# Side chain by side chain: a minibinder against an excisionase-family domain

The starting design is an 82-residue minibinder that lays two helices and the loop between them against its target, an excisionase-family DNA binding domain from Bifidobacterium pseudolongum.

Target sequence: MSDEIYEEQPACHHADTTERDERDVWDMLQYKLLTAADPDGMYMTPEEVAVYTGMSVQALAMARHRGAGPKCLRVTLRDVRYRKRDVDAWMDAGSGE

Starting design: MKTKRERQIEILEKLIKRTKRWIKNYIRVHKKAVKEAKEKGLKEIEGGEPPGSVRNDKDFEEYLRNKRKFLRGFQKVLKELQ

A model of the two together, with the target as the first chain:
Amino acid sequence: MSDEIYEEQPACHHADTTERDERDVWDMLQYKLLTAADPDGMYMTPEEVAVYTGMSVQALAMARHRGAGPKCLRVTLRDVRYRKRDVDAWMDAGSGE
Amino acid sequence: MKTKRERQIEILEKLIKRTKRWIKNYIRVHKKAVKEAKEKGLKEIEGGEPPGSVRNDKDFEEYLRNKRKFLRGFQKVLKELQ
């Protein structure tokens, strides 16, 4: 038998390349988009929004702190989620200036 | 009644169209910001994020490259479903 511990969460190591983490988030986002009953109403993590929009997670957090990012829902004090339709609306509005 | 595959194709087509629009708008907003900075005598644009804000041409090119990469990812999946 093999004790295959699936590699635990990559605590994003060391050299801190984010390319692998972005690919993993991309795969999850693609799966959710293709399997959701209502993709426009689905919820997204900040990591998914970052991949989707091209922003960094840090920039999303700063925008949220300034009251400027997409509308968000606080699941807990530290956990936020975004609804895809609100992300889309914010991206569309940001292009109007 | 749509099959699962047909529904997935519709979702991808909408995503591709939206992503193309966001790329076009991102380019337009960047060009406007560069022009306005030059008119004000600024040597460089310092911007924060979100989309449409720019810090310099390297940051803009990196974001654009990443968005085109994601667009191609959607297009590849659509091609595989067809």

Along the binder's first helix, Q8, I11, L12 and L15 meet a nonpolar patch formed by target L33, L34, P39 and Y52. Binder R18 forms a salt bridge with target D88, binder W22 rests against target Y52, D88 and M91, and binder N25 and V29 reach target S95. The loop sets P50 and P51 against target W90, while the second helix brings F70 and F74 to target W26.

Every structure and binding outcome here comes from a prediction, not a measurement. Each trial modifies the running best, initially the starting design.

## Trial 1: V29I

If we make V29I, do we lose affinity? Prediction: No, affinity is kept.

On the first helix, binder V29 leans against target S95. Isoleucine adds a carbon but finds no lasting partner, which suggests that this contact contributes little. The starting design remains the running best.

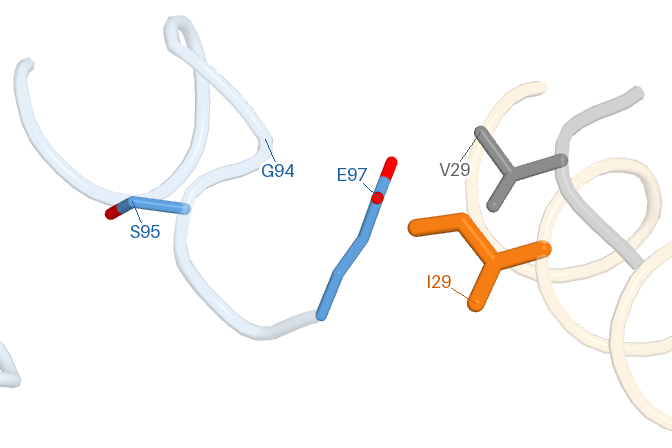
V29I is shown with the old side chain in gray, the new one in orange, and target G94, S95 and E97 in blue. Each close-up shows one of several predicted models, with close polar atoms joined by dashes; the description keeps to bonds found in a majority of the models.

## Trial 2: W22R

Is the W22R variant likely to gain or lose affinity for the target? Prediction: Likely to lose affinity.

Binder W22 spreads its ring across target Y52, D88 and M91 and hydrogen bonds to target D92. Arginine might seem suited to those aspartates, but the variant cannot be placed reliably on the target. A positive charge probably cannot replace the broad aromatic surface, and W22 stays.

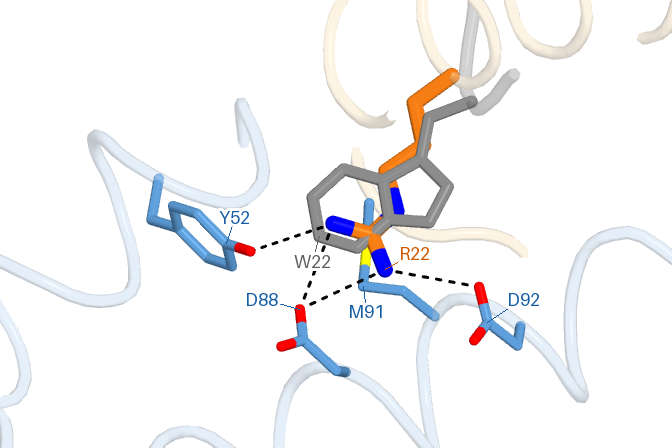
W22R is shown with target Y52, D88, M91 and D92.

## Trial 3: R28H

Would R28H tighten or loosen the grip on the target? Prediction: Neither, likely.

Binder R28 only grazes target S95 from the first helix, and the shorter histidine makes no consistent contact. There seems to be little to lose here, and the substitution is not carried forward.

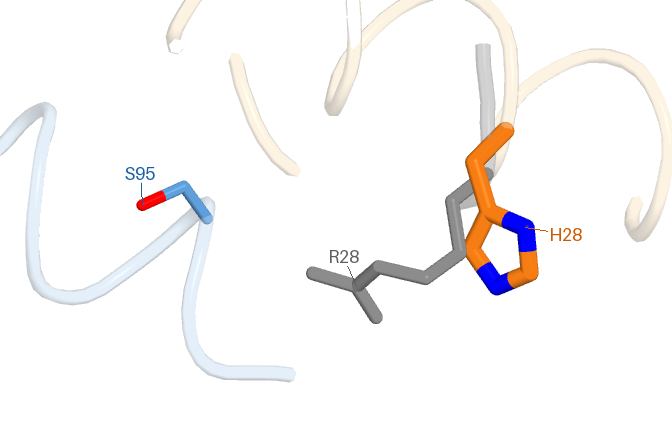
R28H is shown with target S95.

## Trial 4: Q8M

Does Q8M give this binder better affinity than the running best has? Prediction: No, much poorer affinity.

Early in the first helix, binder Q8 lies against target L34 and hydrogen bonds to its backbone. Methionine has a similar reach but lacks the amide. Losing that bond is a plausible cause, although the variant's position is too uncertain to confirm it. Q8 stays.

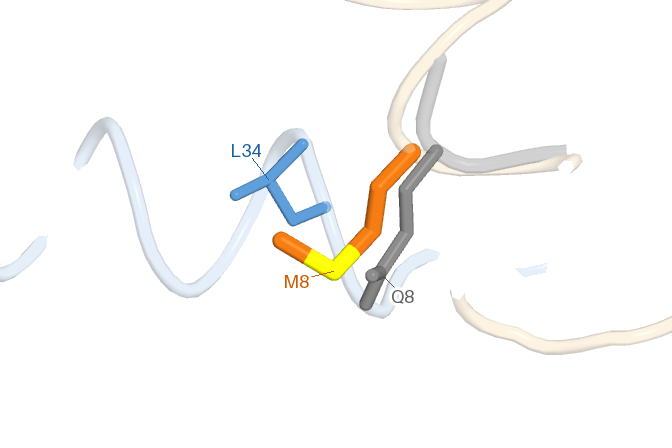
Q8M is shown with target L34, with the variant laid onto the earlier design's pose.

## Trial 5: I11E

Is this binder improved by I11E? Prediction: It appears not; binding is about the same.

Glutamate preserves the contact that binder I11 makes with target P39, but brings a negative charge close to target D40. On the second helix, binder Y63 and N66 pick up contacts with target M55 and G54, respectively. These gains may offset the repulsion. The running best is unchanged.

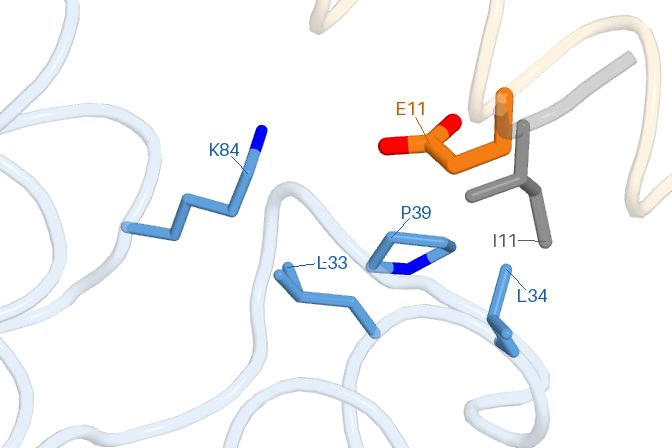
I11E is shown with target L33, L34, P39 and K84.

## Trial 6: V29T

Hypothetically, would V29T make this binder worse at binding the target or better? Prediction: Neither better nor worse.

Threonine keeps valine's branched shape but trades a methyl for a hydroxyl. The contact with target S95 lapses, as does the one between binder P51 and target M55. Neither appears essential, and V29 is retained.

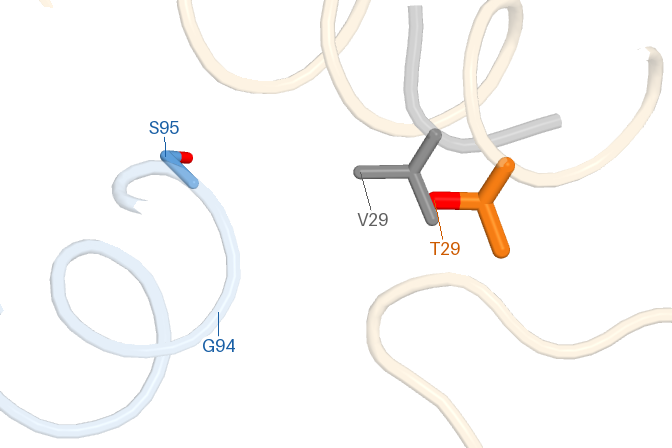
V29T is shown with target G94 and S95.

## Trial 7: R28N

If we make R28N, do we lose affinity? Prediction: No, affinity holds.

Asparagine gives up arginine's charge and its glancing contact with target S95. As with histidine, the result suggests that binder position 28 lies outside the working interface. The substitution is set aside.

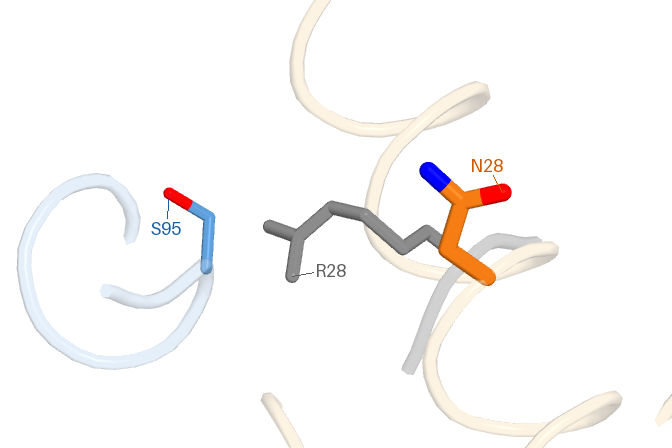
R28N is shown with target S95.

## Trial 8: R7L

Is the R7L variant likely to gain or lose affinity? Prediction: Likely to lose it.

Binder R7, on the first helix, merely brushes target A36 and A37, yet the leucine variant has no dependable docked position. Such light contacts do not explain the loss. R7 stays.

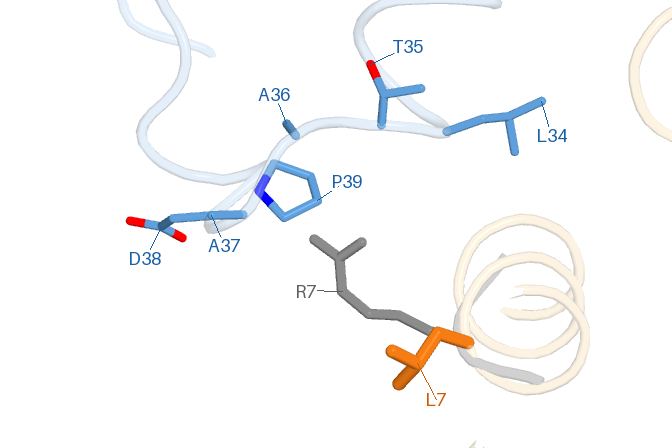
R7L is shown with the target stretch from L34 to P39.

## Trial 9: L12H and K69V

Would L12H with K69V tighten or loosen the grip? Prediction: Loosen it.

Binder L12 makes a leucine-to-leucine contact with target L34, while binder K69, on the second helix, scarcely reaches target E19. How the variant sits is unclear. A polar histidine may suit the greasy patch poorly, but the two effects cannot be separated. Neither substitution is kept.

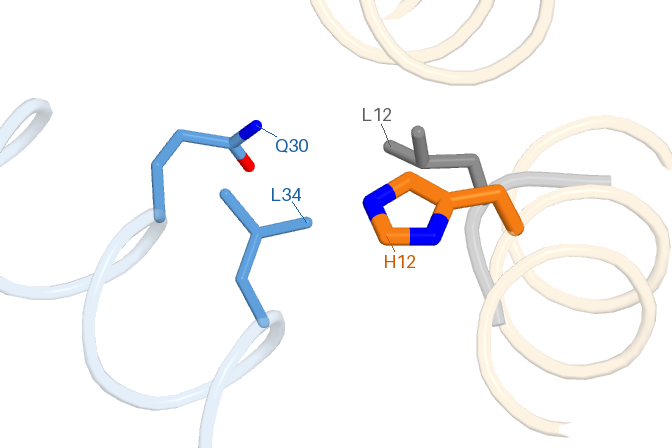
L12H is shown with target Q30 and L34.

## Trial 10: L15R and F70D

Do L15R and F70D give better affinity than the running best has? Prediction: No, far poorer affinity.

Binder L15 covers target L33 and Y52, and binder F70 covers target W26 and V51. Both become charged, and no convincing complex emerges. Stripping water from charges to press them against nonpolar surfaces is costly, so either or both could be responsible. The pair is dropped.

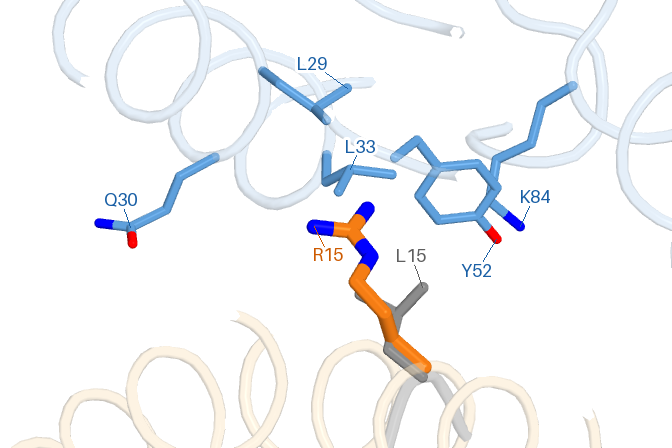
L15R is shown with target L29, Q30, L33, Y52 and K84, with the variant laid onto the earlier design's pose.

## Trial 11: N25L

Is this binder improved by N25L? Prediction: It appears not; binding worsens.

From the first helix, binder N25 hydrogen bonds to target S95. Leucine is similar in shape but its side chain cannot form that bond, and the variant's placement is uncertain. This spot probably prefers a polar partner, and N25 stays.

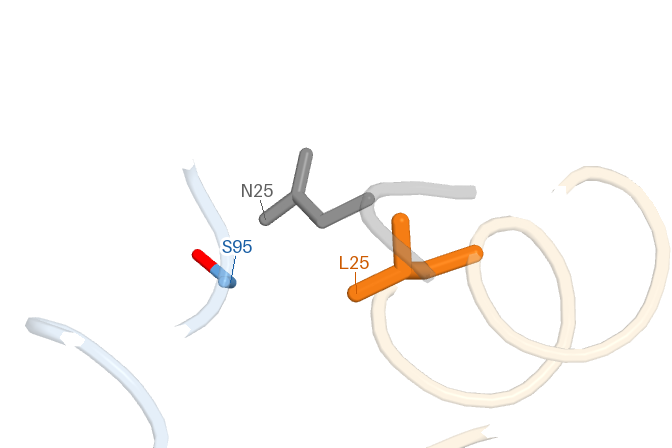
N25L is shown with target S95.

## Trial 12: V29Q

Hypothetically, would V29Q make binding worse or better? Prediction: Neither.

Glutamine keeps binder V29's contact with target S95 and adds hydrogen bonds to the backbone of target G94 and S95. Those bonds may simply replace ones made with water, leaving no net benefit. The starting design is still the running best.

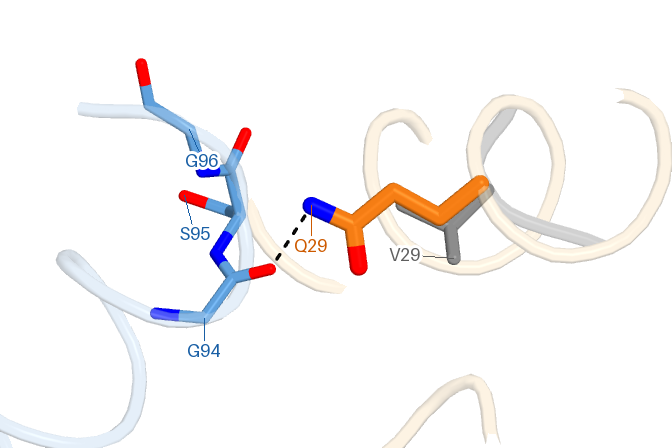
V29Q is shown with target G94, S95 and G96.

## Trial 13: G73W

If we make G73W, do we lose affinity? Prediction: No, we gain it.

With no side chain, binder G73 on the second helix hardly reaches target W26. Tryptophan stretches across target W26, Q30 and L34, and the binder shifts. Its loop residues P50 and S53 now meet target G94, with S53 adding a backbone hydrogen bond, while binder L15 leaves target Y52.

In this setting the large ring plausibly fills open space, though the new loop contacts may also help. The G73W variant becomes the running best.

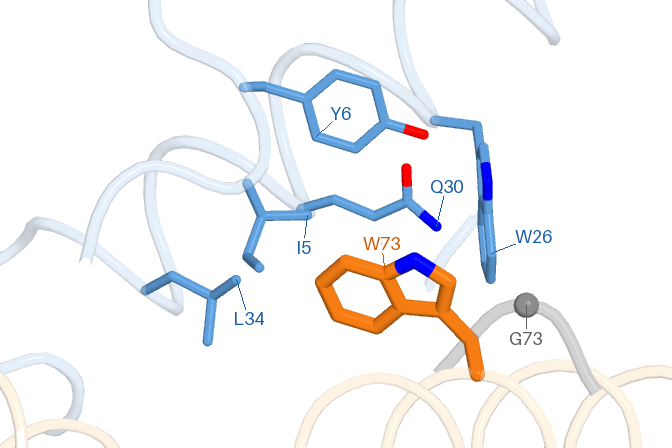
G73W is shown with target I5, Y6, W26, Q30 and L34.

## Trial 14: N66W

Is the N66W variant likely to gain or lose affinity? Prediction: Likely to lose a great deal.

In the running best, binder N66 on the second helix hydrogen bonds to the backbone of target V51 and nestles against target G54. With tryptophan, no trustworthy arrangement is found. A site this close to the target's backbone probably lacks room for the ring, and N66 stays.

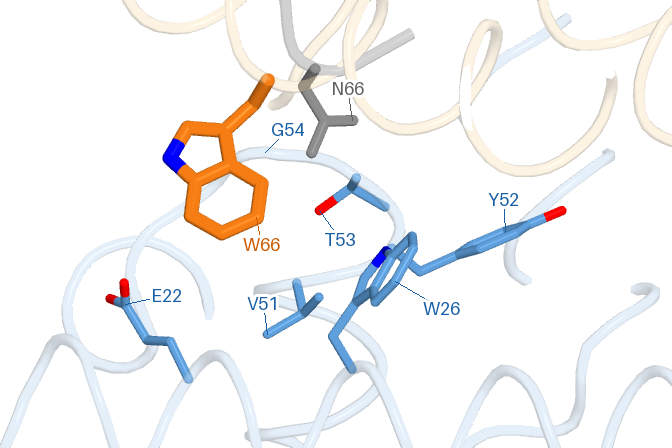
N66W is shown with target E22, W26, V51, Y52, T53 and G54.

## Trial 15: K14I and F70L

Would K14I with F70L tighten or loosen the grip? Prediction: Loosen it greatly.

Binder K14, on the first helix, forms a salt bridge with target D40, and binder F70 sits among target W26, L29, V51 and Y52. The variant removes both a charge and an aromatic ring, and its docking is unresolved. Either loss could matter, and neither substitution is carried forward.

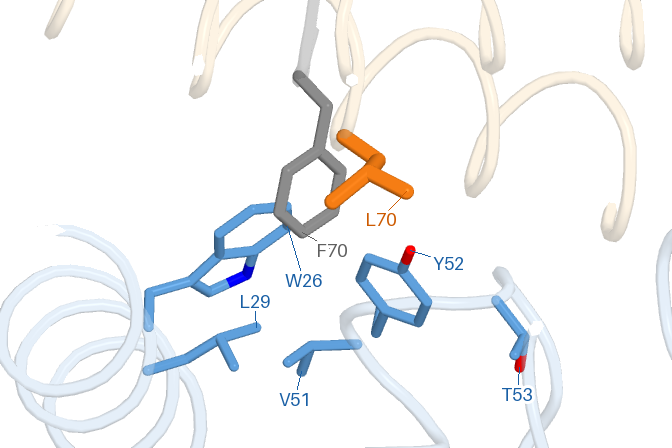
F70L is shown with target W26, L29, V51, Y52 and T53.

## Trial 16: S53G

Does S53G give better affinity than the running best has? Prediction: No, about equal affinity.

In the loop, binder S53 touches target G94, and their backbones share a hydrogen bond. Glycine holds neither interaction, and binder P50 and P51 lose target G94 and M55, respectively. These particular loop contacts look dispensable. The running best keeps S53.

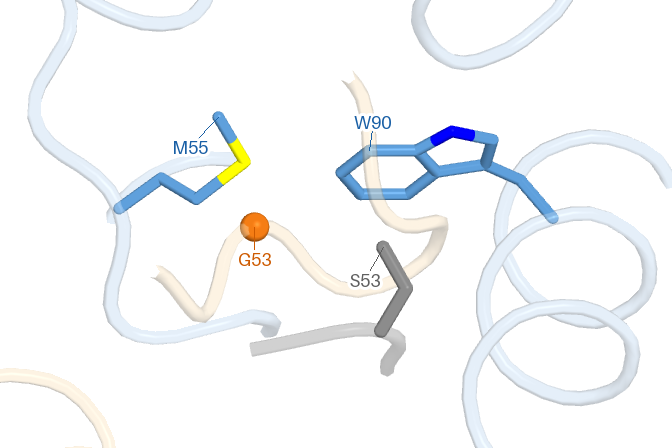
S53G is shown with target M55 and W90, with the old binder laid onto the new pose.

## Trial 17: V77M

Is this binder improved by V77M? Prediction: It appears not; binding worsens sharply.

Late in the second helix, binder V77 only skims target L34. The longer methionine might crowd the interface, but without a reliable model of the variant, the contacts leave so large a loss unexplained. V77 stays.

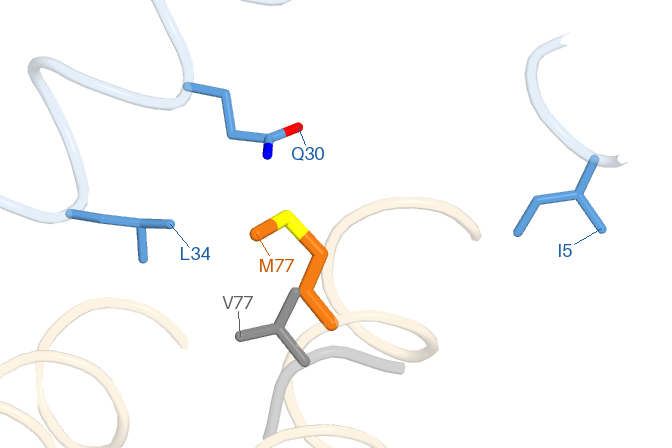
V77M is shown with target I5, Q30 and L34.

## Trial 18: F74L

Hypothetically, would F74L make binding worse or better? Prediction: Much better.

Binder F74 presses on target L33 from the second helix, whereas leucine has no persistent target contact. The binder shifts, bringing its Q8 against target L34, its L15 back to target Y52 and its Y63 onto target M55. It gives up S53's packing against target G94, Y63's against target M91 and N66's hydrogen bond to target V51.

The benefit seems indirect: a smaller side chain may let both helices settle more comfortably. F74L joins G73W in the running best.

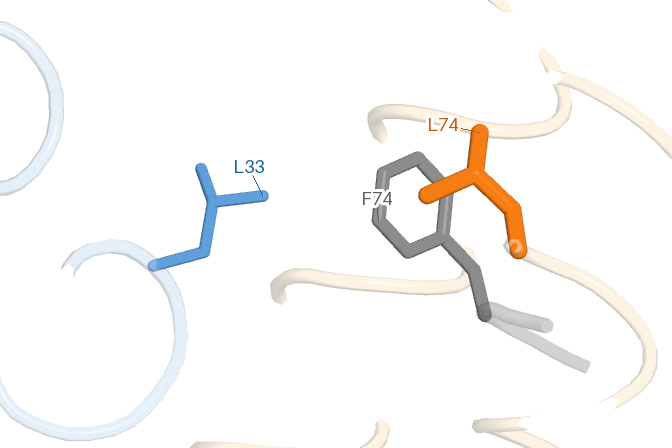
F74L is shown with target L33.

## Trial 19: Y63F and W73G

If we make Y63F and W73G, do we lose affinity? Prediction: No, we gain it.

Both sit on the second helix. Without the hydroxyl, binder F63 keeps its contact with target G54 but loses target M55. Returning binder position 73 to glycine trades packing against target W26, L29, Q30 and L33 for a faint touch on W26.

Elsewhere, binder I11 gains target L34, and binder Y26 lies against target M91 and hydrogen bonds to its backbone. The binder loses Q8's hydrogen bond to target L34, L15's contact with target Y52 and E49's salt bridge with target R66.

Neither substitution can take the credit alone, but the tryptophan appears unnecessary alongside binder F63 and L74. Both changes are kept.

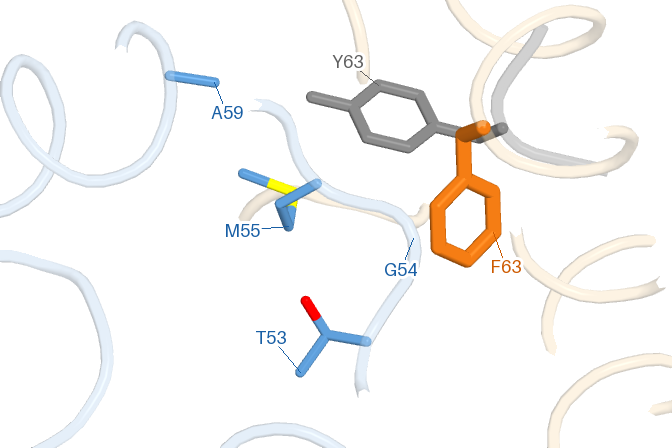
Y63F is shown with target T53, G54, M55 and A59.

## What this target wants from a binder

The overall best comes from trial 19. It differs from the start only by Y63F and F74L, is predicted to bind far better, and has a confidently modelled interface.

Final design: MKTKRERQIEILEKLIKRTKRWIKNYIRVHKKAVKEAKEKGLKEIEGGEPPGSVRNDKDFEEFLRNKRKFLRGLQKVLKELQ

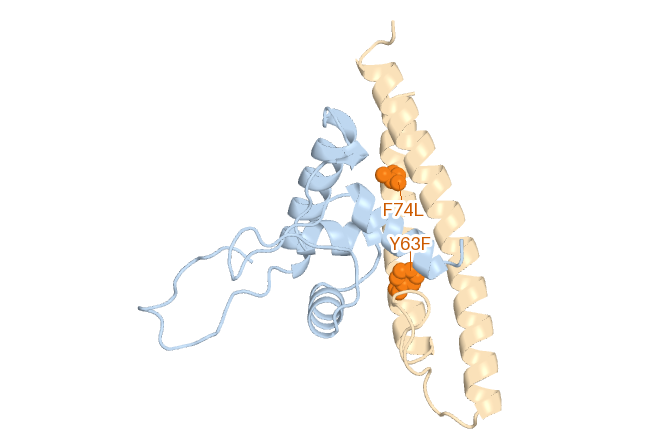
The final complex is shown with the target in pale blue, the binder in pale orange, and the Y63F and F74L side chains as orange spheres.

On the binder's first helix, the predictions favor nonpolar side chains at 12 and 15 against target L34 and L33, and tryptophan at 22 against target Y52, D88 and M91. They prefer the amides Q8 and N25 to the nonpolar replacements tried, although both end up packing without their original hydrogen bonds. Binder R18's salt bridge with target D88 and binder Y26's hydrogen bonds to the backbone of target M91 and S95 also feature in the final interface, as does binder P51 against target M55, W90 and M91, but none of the three is varied.

On the binder's second helix, the favored combination is an aromatic F70 against target W26, V51 and Y52, a compact, polar N66 beside target G54, and modest side chains at 74 and 77. Binder F63 and K67 add contacts around target Y52 to G54. The value of bulk at binder position 73 appears to depend on the surrounding sequence.

The predictions argue against tryptophan at binder position 66, methionine at 77, arginine at 22 and leucine at 7. Evidence against changing 12, 14, 15, 69 and 70 is less direct, since it comes only from paired substitutions. Binder positions 11, 28, 29 and 53 tolerate the replacements tried, with no predicted gain.